Client: The target is a RelE/ParE family toxin of a type II toxin-antitoxin system, from unclassified Candidatus Altiarchaeales, possibly just one domain.

Target sequence: MFTIIPGPGAKKFLKNLNKKIRERILNKIRGLSENPRPIGSIKVVGEKDTYRIRIGDYRVLYEIYYDREIILVAKIDRRDRIYG

Starting minibinder, 70 residues: QPERALSIMALRLEDGDNWLADVASTIARRLASGEIRSAEAGRSIFEIALEAYRREPYFERIDSRLAAQQ

Co-folded model of the target and the binder:
């Protein structure tokens, strides 16, 4: 079972979200502790053990440290950038 | 049993945006409660957190669309 560390940028992003949306994202992230590569997780090419998963309109970038059973949530952002 | 607290570190939304201090205090609490079983495990978590702190500018620039485009 993996310990999940939200990185400083990820924590700041979560802090500024609506509570309901934040809880939804946290629940999905919490599931990575038991299954670090769920259906829909995509490997980021060119980065070691780095993956991306989608949660609604949001994307979560995370790194897996298999030898230490740790997951770093490196970045969270909103994927709908096309409205500009 | 706080399995949610065990699986996600440093989710306390405290005032004062000192992320490293929040991680360190969370590790100390979990060592005291037994949720983190050894000083070595706590140290490993802190080492990864410290590297994440140093790498924050890199993560801000990474374009996951470029790296994972299909």
């Amino acid at each position: 079972m993996f310990t999940i560390i939200p990185g400083p940028g990820a924590k700041k992003f979560l802090k500024n979200l609506n509570k309901k949306i934040r809880e939804r994202i946290l629940n999905k992230i919490r599931g990575l502790s038991e299954n670090p590569r769920p259906i829909g997780s995509i490997k980021v090419v060119g980065e070691k053990d780095t993956y991306r998963i989608r949660i609604g309109d949001y994307r979560v970038l995370y790194e897996i440290y298999y030898d230490r059973e740790i997951i770093l949530v490196a970045k969270i952002d909103r994927r709908d950038r096309i409205y500009g | 049993q706080p399995e949610r607290a065990l699986s996600i570190m440093a989710l306390r939304l405290e005032d004062g945006d000192n992320w490293l201090a929040d991680v360190a205090s969370t590790i100390a609490r979990r060592l005291a409660s037994g949720e983190i079983r050894s000083a070595e495990a706590g140290r490993s978590i802190f080492e990864i957190a410290l590297e994440a702190y140093r790498r924050e500018p890199y993560f801000e620039r990474i374009d996951s669309r470029l790296a994972a485009q299909q």

Where does it sit?

Consultant: Across the target's strands and neighbouring helices, using its own three helices and a loop. All structures and outcomes here are computed, not measured.

Client: How would the binder substitutions Ile8Arg and Leu13Val change engagement?

Consultant: They weaken predicted engagement. In the loop, Ile8 rests against target Ile4, Pro6 and Arg30, and Leu13 against target Lys15 and Arg22. Neither replacement keeps a stable contact, and backbone hydrogen bonds to target Ile4 disappear. The starting design remains the incumbent, the best so far.

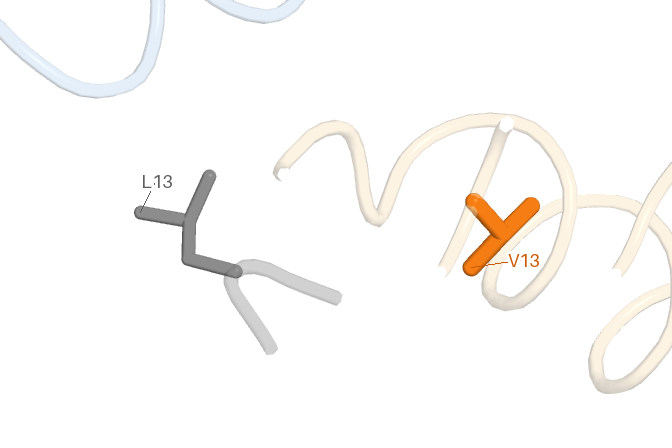
Leu13Val, old binder overlaid on the new pose, with the old side chain gray, the new orange, and no target residue (otherwise blue) near enough to draw. Here and below, any dashes link polar atoms that lie close in one sampled model; only those that persist from model to model count as bonds in the text.

Client: Are Ile48Arg and Ala68Val harmful or helpful?

Consultant: Very harmful, as modelled. In the third helix, Ile48 nestles among target Ile5, Tyr65, Arg68 and Ile70, while Ala68 only grazes the target. The variant has no reliable placement. A charge in that largely hydrophobic patch is a plausible cause, though untested alone.

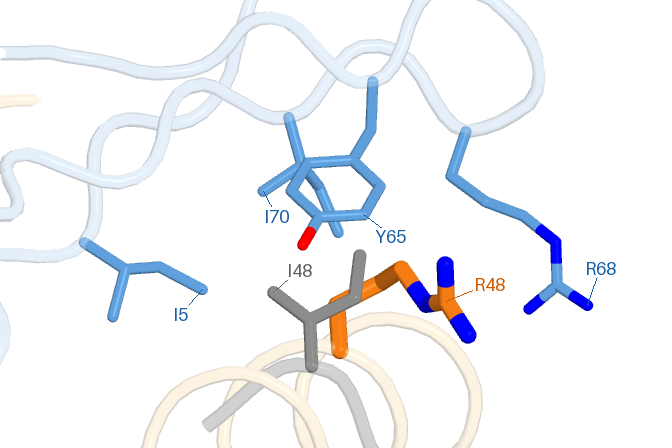
Ile48Arg with target Ile5, Tyr65, Arg68 and Ile70.

Client: Estimate whether Tyr53Asp with Ala67Arg improves, impairs or maintains binding.

Consultant: It improves predicted binding. Position 53 skims target Pro8 either way. Near the third helix's end, Ala67 hardly reaches target Val44, whereas arginine forms a salt bridge with target Asp77, despite target Arg59 nearby. Binder Asp63 also pairs with that Arg59. Both substitutions enter the incumbent.

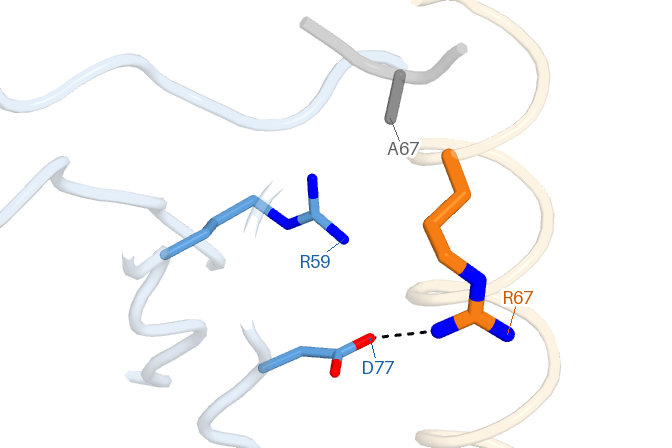
Ala67Arg with target Arg59 and Asp77, old binder overlaid on the new pose.

Client: What would you expect from Ser44Phe and Arg67Gln?

Consultant: Expect weaker binding. Phenylalanine leans on target Arg68, which serine only brushes, and binder Glu47 loses its bridge there. Neutral Gln67 lies against target Arg59 but gives up the Asp77 bridge. Either substitution could be responsible.

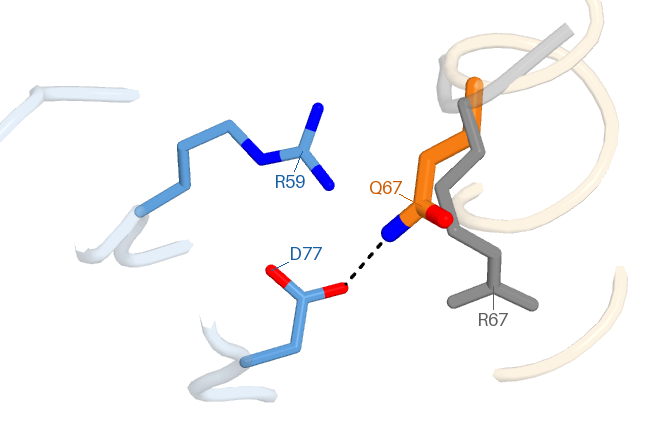
Arg67Gln with target Arg59 and Asp77.

Client: Should Asp63Ser be considered a gain-of-binding variant?

Consultant: No, predicted binding is neutral. Serine surrenders the bridge to target Arg59 but also removes a negative charge beside target Asp77, so the effects may cancel. The incumbent keeps aspartate.

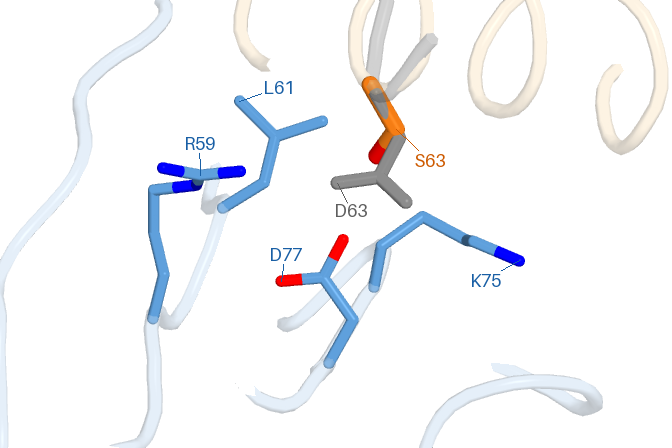
Asp63Ser with target Arg59, Leu61, Lys75 and Asp77.

Client: Would Glu47Lys hurt the binder's grip?

Consultant: No, it is predicted to hold steady. Glutamate bridges to target Arg68 and lysine finds no lasting partner, so that bridge seems dispensable. The incumbent stands.

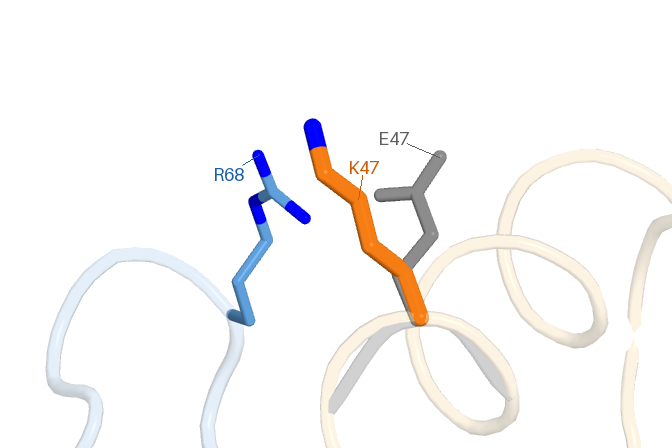
Glu47Lys with target Arg68.

Client: How would Leu11Asp and Arg67Asp change engagement?

Consultant: They weaken it sharply in the prediction. Loop residue Leu11 loses its light touch on target Pro6 and Lys11. Asp67 trades target Asp77 for bridges to Arg52 and Arg59, while binder Asp63 switches from target Arg59 to Lys75. New salt bridges evidently do not guarantee a better design.

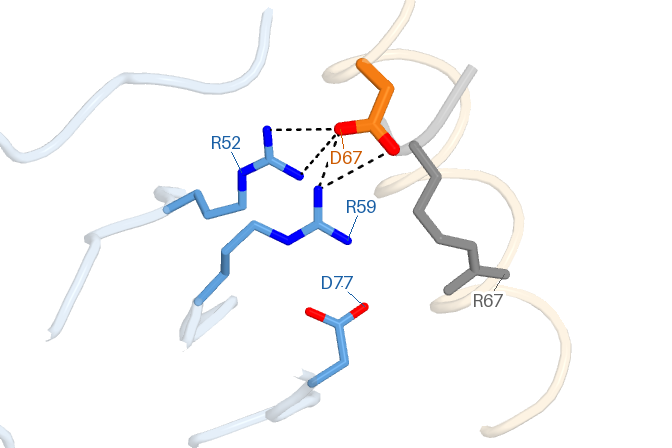
Arg67Asp with target Arg52, Arg59 and Asp77.

Client: Is Arg65Glu harmful or helpful?

Consultant: Harmful, by prediction. This third-helix arginine hydrogen-bonds to the backbone of target Val45 and pairs with target Glu47. Glutamate keeps neither contact, probably because it cannot donate that bond and repels the target's acid.

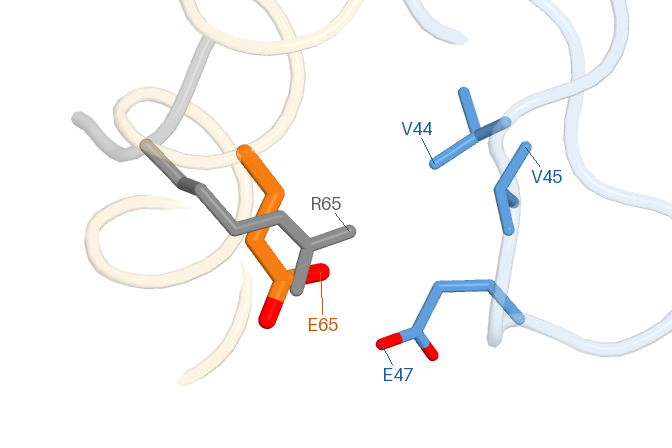
Arg65Glu with target Val44, Val45 and Glu47.

Client: What is your estimate for Tyr58Asn with Leu66Tyr?

Consultant: It likely impairs binding severely. Tyr58 lies against target Glu47 and hydrogen-bonds to it; the shorter asparagine does neither. Leu66 fits against target Val44, Arg52 and Arg59, while tyrosine retains only Arg52. Both third-helix losses may contribute.

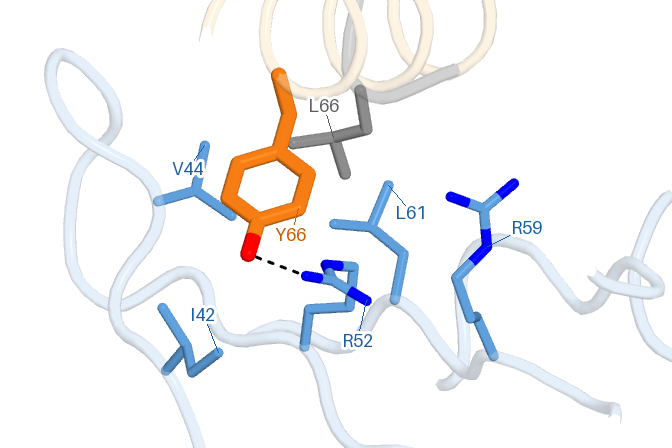
Leu66Tyr with target Ile42, Val44, Arg52, Arg59 and Leu61.

Client: What would you expect from Met9Tyr and Ile48Leu?

Consultant: Expect weaker binding. Met9 only grazes target Arg30, and tyrosine gains packing on target Ile5 and Pro6. Leu48 keeps target Tyr65 and Ile70 but exchanges Ile5 and Arg68 for Leu72. These contacts do not clearly explain the decline.

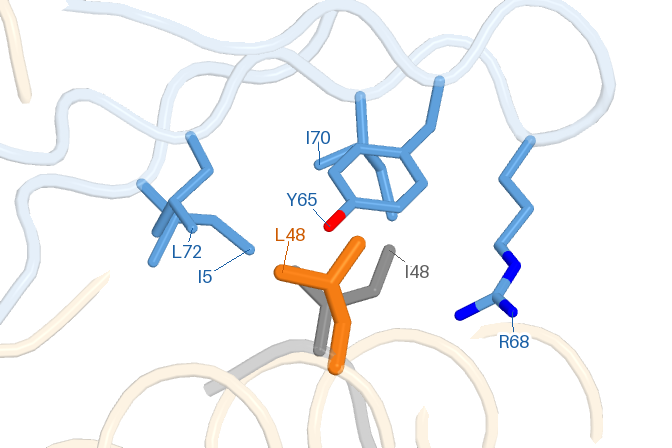
Ile48Leu with target Ile5, Tyr65, Arg68, Ile70 and Leu72.

Client: Should Trp19Tyr count as a gain-of-binding variant?

Consultant: Yes, it gains predicted binding. In the second helix, tryptophan covers target Gly7, Pro8 and Lys11. Tyrosine keeps these and also packs against target Pro6, with a hydrogen bond to its backbone. The smaller ring with its hydroxyl may fit better. Tyr19 joins the incumbent.

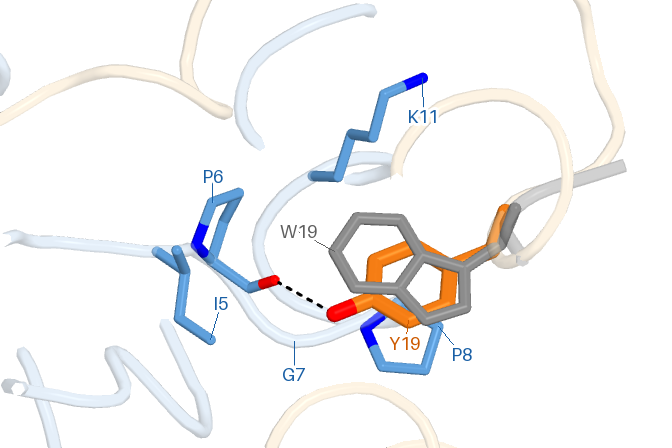
Trp19Tyr with target Ile5, Pro6, Gly7, Pro8 and Lys11.

Client: Would Ala10Asn hurt the grip?

Consultant: No, modelled binding holds steady. This loop position moves from target Pro6 to Thr3, apparently an even exchange. The incumbent keeps alanine.

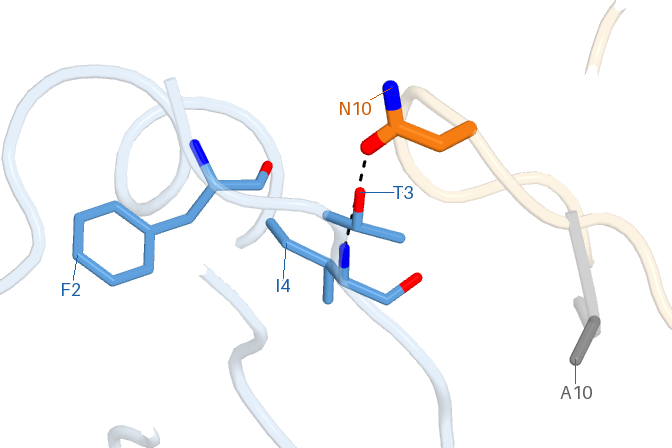
Ala10Asn with target Phe2, Thr3 and Ile4, old binder overlaid on the new pose.

Client: How would Ile45Gln and Arg55Leu change engagement?

Consultant: They greatly weaken predicted engagement. In the third helix, polar Gln45 touches target Ile70 instead of Ile5. Leucine cannot reproduce Arg55's bridge to target Glu63 or hydrogen bond to target Tyr65. Binder Asp22 also loses its bridge to target Lys11, suggesting wider disruption.

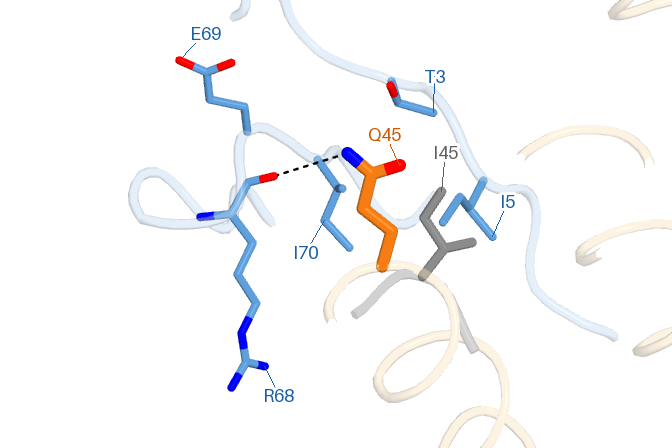
Ile45Gln with target Thr3, Ile5, Arg68, Glu69 and Ile70.

Client: Are Leu6Ala and Ala41Arg harmful or helpful?

Consultant: Helpful, as modelled. Position 6, in the first helix, brushes target Thr3 either way. Ala41, in the third, has no stable contact, but the long arginine hydrogen-bonds to target Thr3 and the backbones of Arg68 and Glu69, and rests on Ile70. The loop's contacts also shift, with binder Arg12 bridging to target Glu23. Arg41 is the plausible driver, though not isolated. Both enter the incumbent.

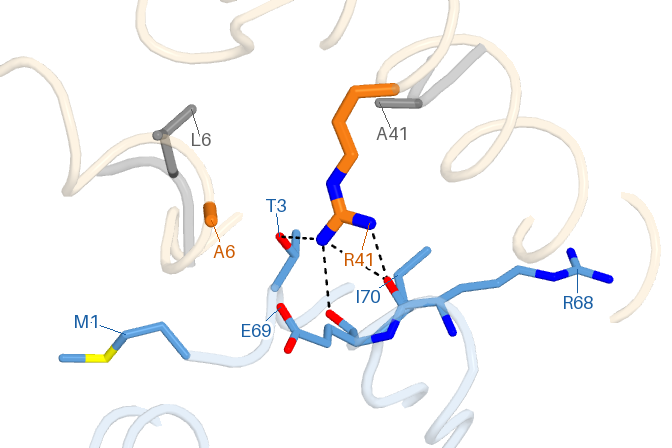
Ala41Arg and Leu6Ala with target Met1, Thr3, Arg68, Glu69 and Ile70.

Client: What is your estimate for Ile45Met with Leu66Phe?

Consultant: It likely impairs binding greatly. Methionine keeps target Thr3 and adds Ile5; phenylalanine touches target Val44 and Arg52, as leucine does. That explains little, but the binder's loop loses contacts with target Pro6, Lys15 and Glu23, so the new shapes may disturb the overall fit.

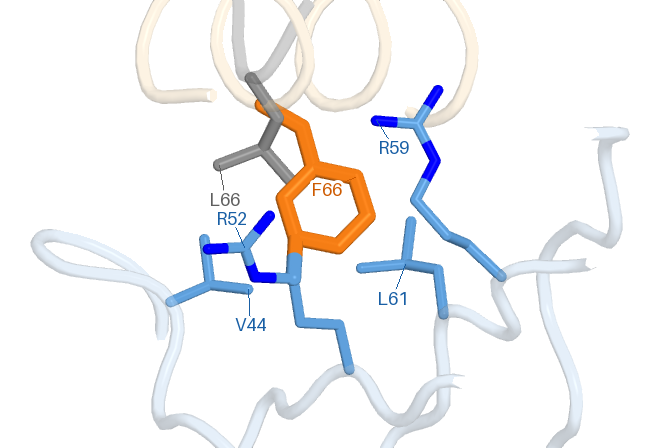
Leu66Phe with target Val44, Arg52, Arg59 and Leu61.

Client: What would you expect from Ser7Ala and Ile48Val?

Consultant: Expect roughly unchanged binding. Position 7 is marginal with either side chain. Valine lets go of target Arg68 but keeps Tyr65 and Ile70, so a smaller branched hydrophobe seems sufficient. The incumbent stays.

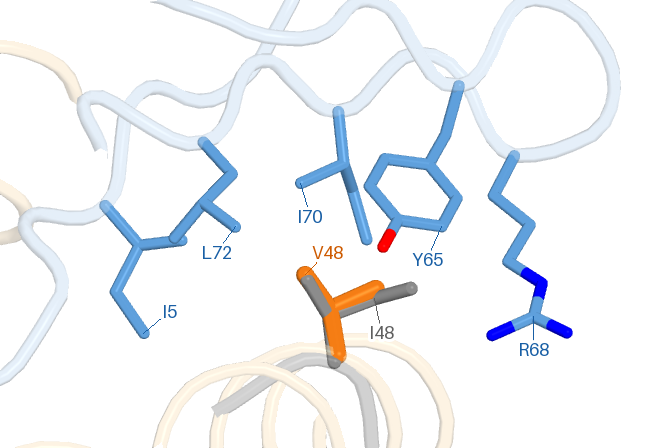
Ile48Val with target Ile5, Tyr65, Arg68, Ile70 and Leu72.

Client: Which design is best overall?

Consultant: The one carrying Leu6Ala, Trp19Tyr, Ala41Arg, Tyr53Asp and Ala67Arg. Its predicted binding is far better than the start's, with a confidently modelled interface.

Final sequence: QPERAASIMALRLEDGDNYLADVASTIARRLASGEIRSAERGRSIFEIALEADRREPYFERIDSRLRAQQ

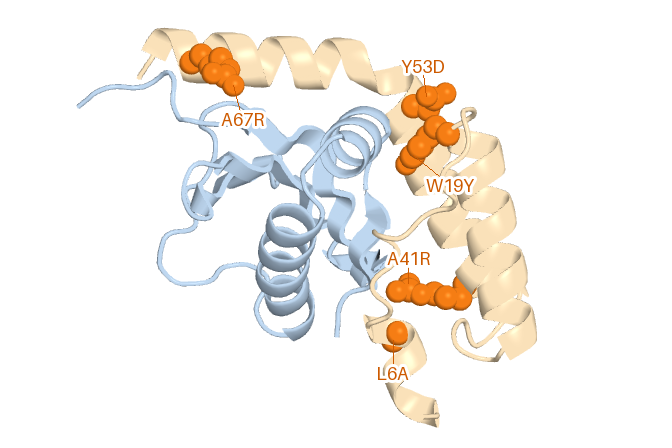
The whole final complex, target pale blue and binder pale orange, with side chains differing from the start as orange spheres.

Client: What does this target want from a binder?

Consultant: The predictions favor a long helix combining hydrophobic packing with well-placed polar groups. That means a branched hydrophobe at binder position 48 against target Tyr65 and Ile70, with Ile45, Phe59 and Leu66 also packing, though Phe59 is untested. They favor arginines at 41, 55, 65 and 67, facing target Thr3, Glu63, Glu47 and Asp77 respectively, and Tyr58 against target Glu47. Elsewhere, they favor Tyr19 beside target Pro6 and a loop retaining Leu11 and Leu13.

Single substitutions support only Tyr19 and Arg65; the other preferences are inferred from pairs or contacts. The bridges from binder Glu47 and Asp63 appear optional. Avoid glutamate at 65 and, more tentatively, charge at 11 or 48, aromatics at 66, and removing the positive charge at 67.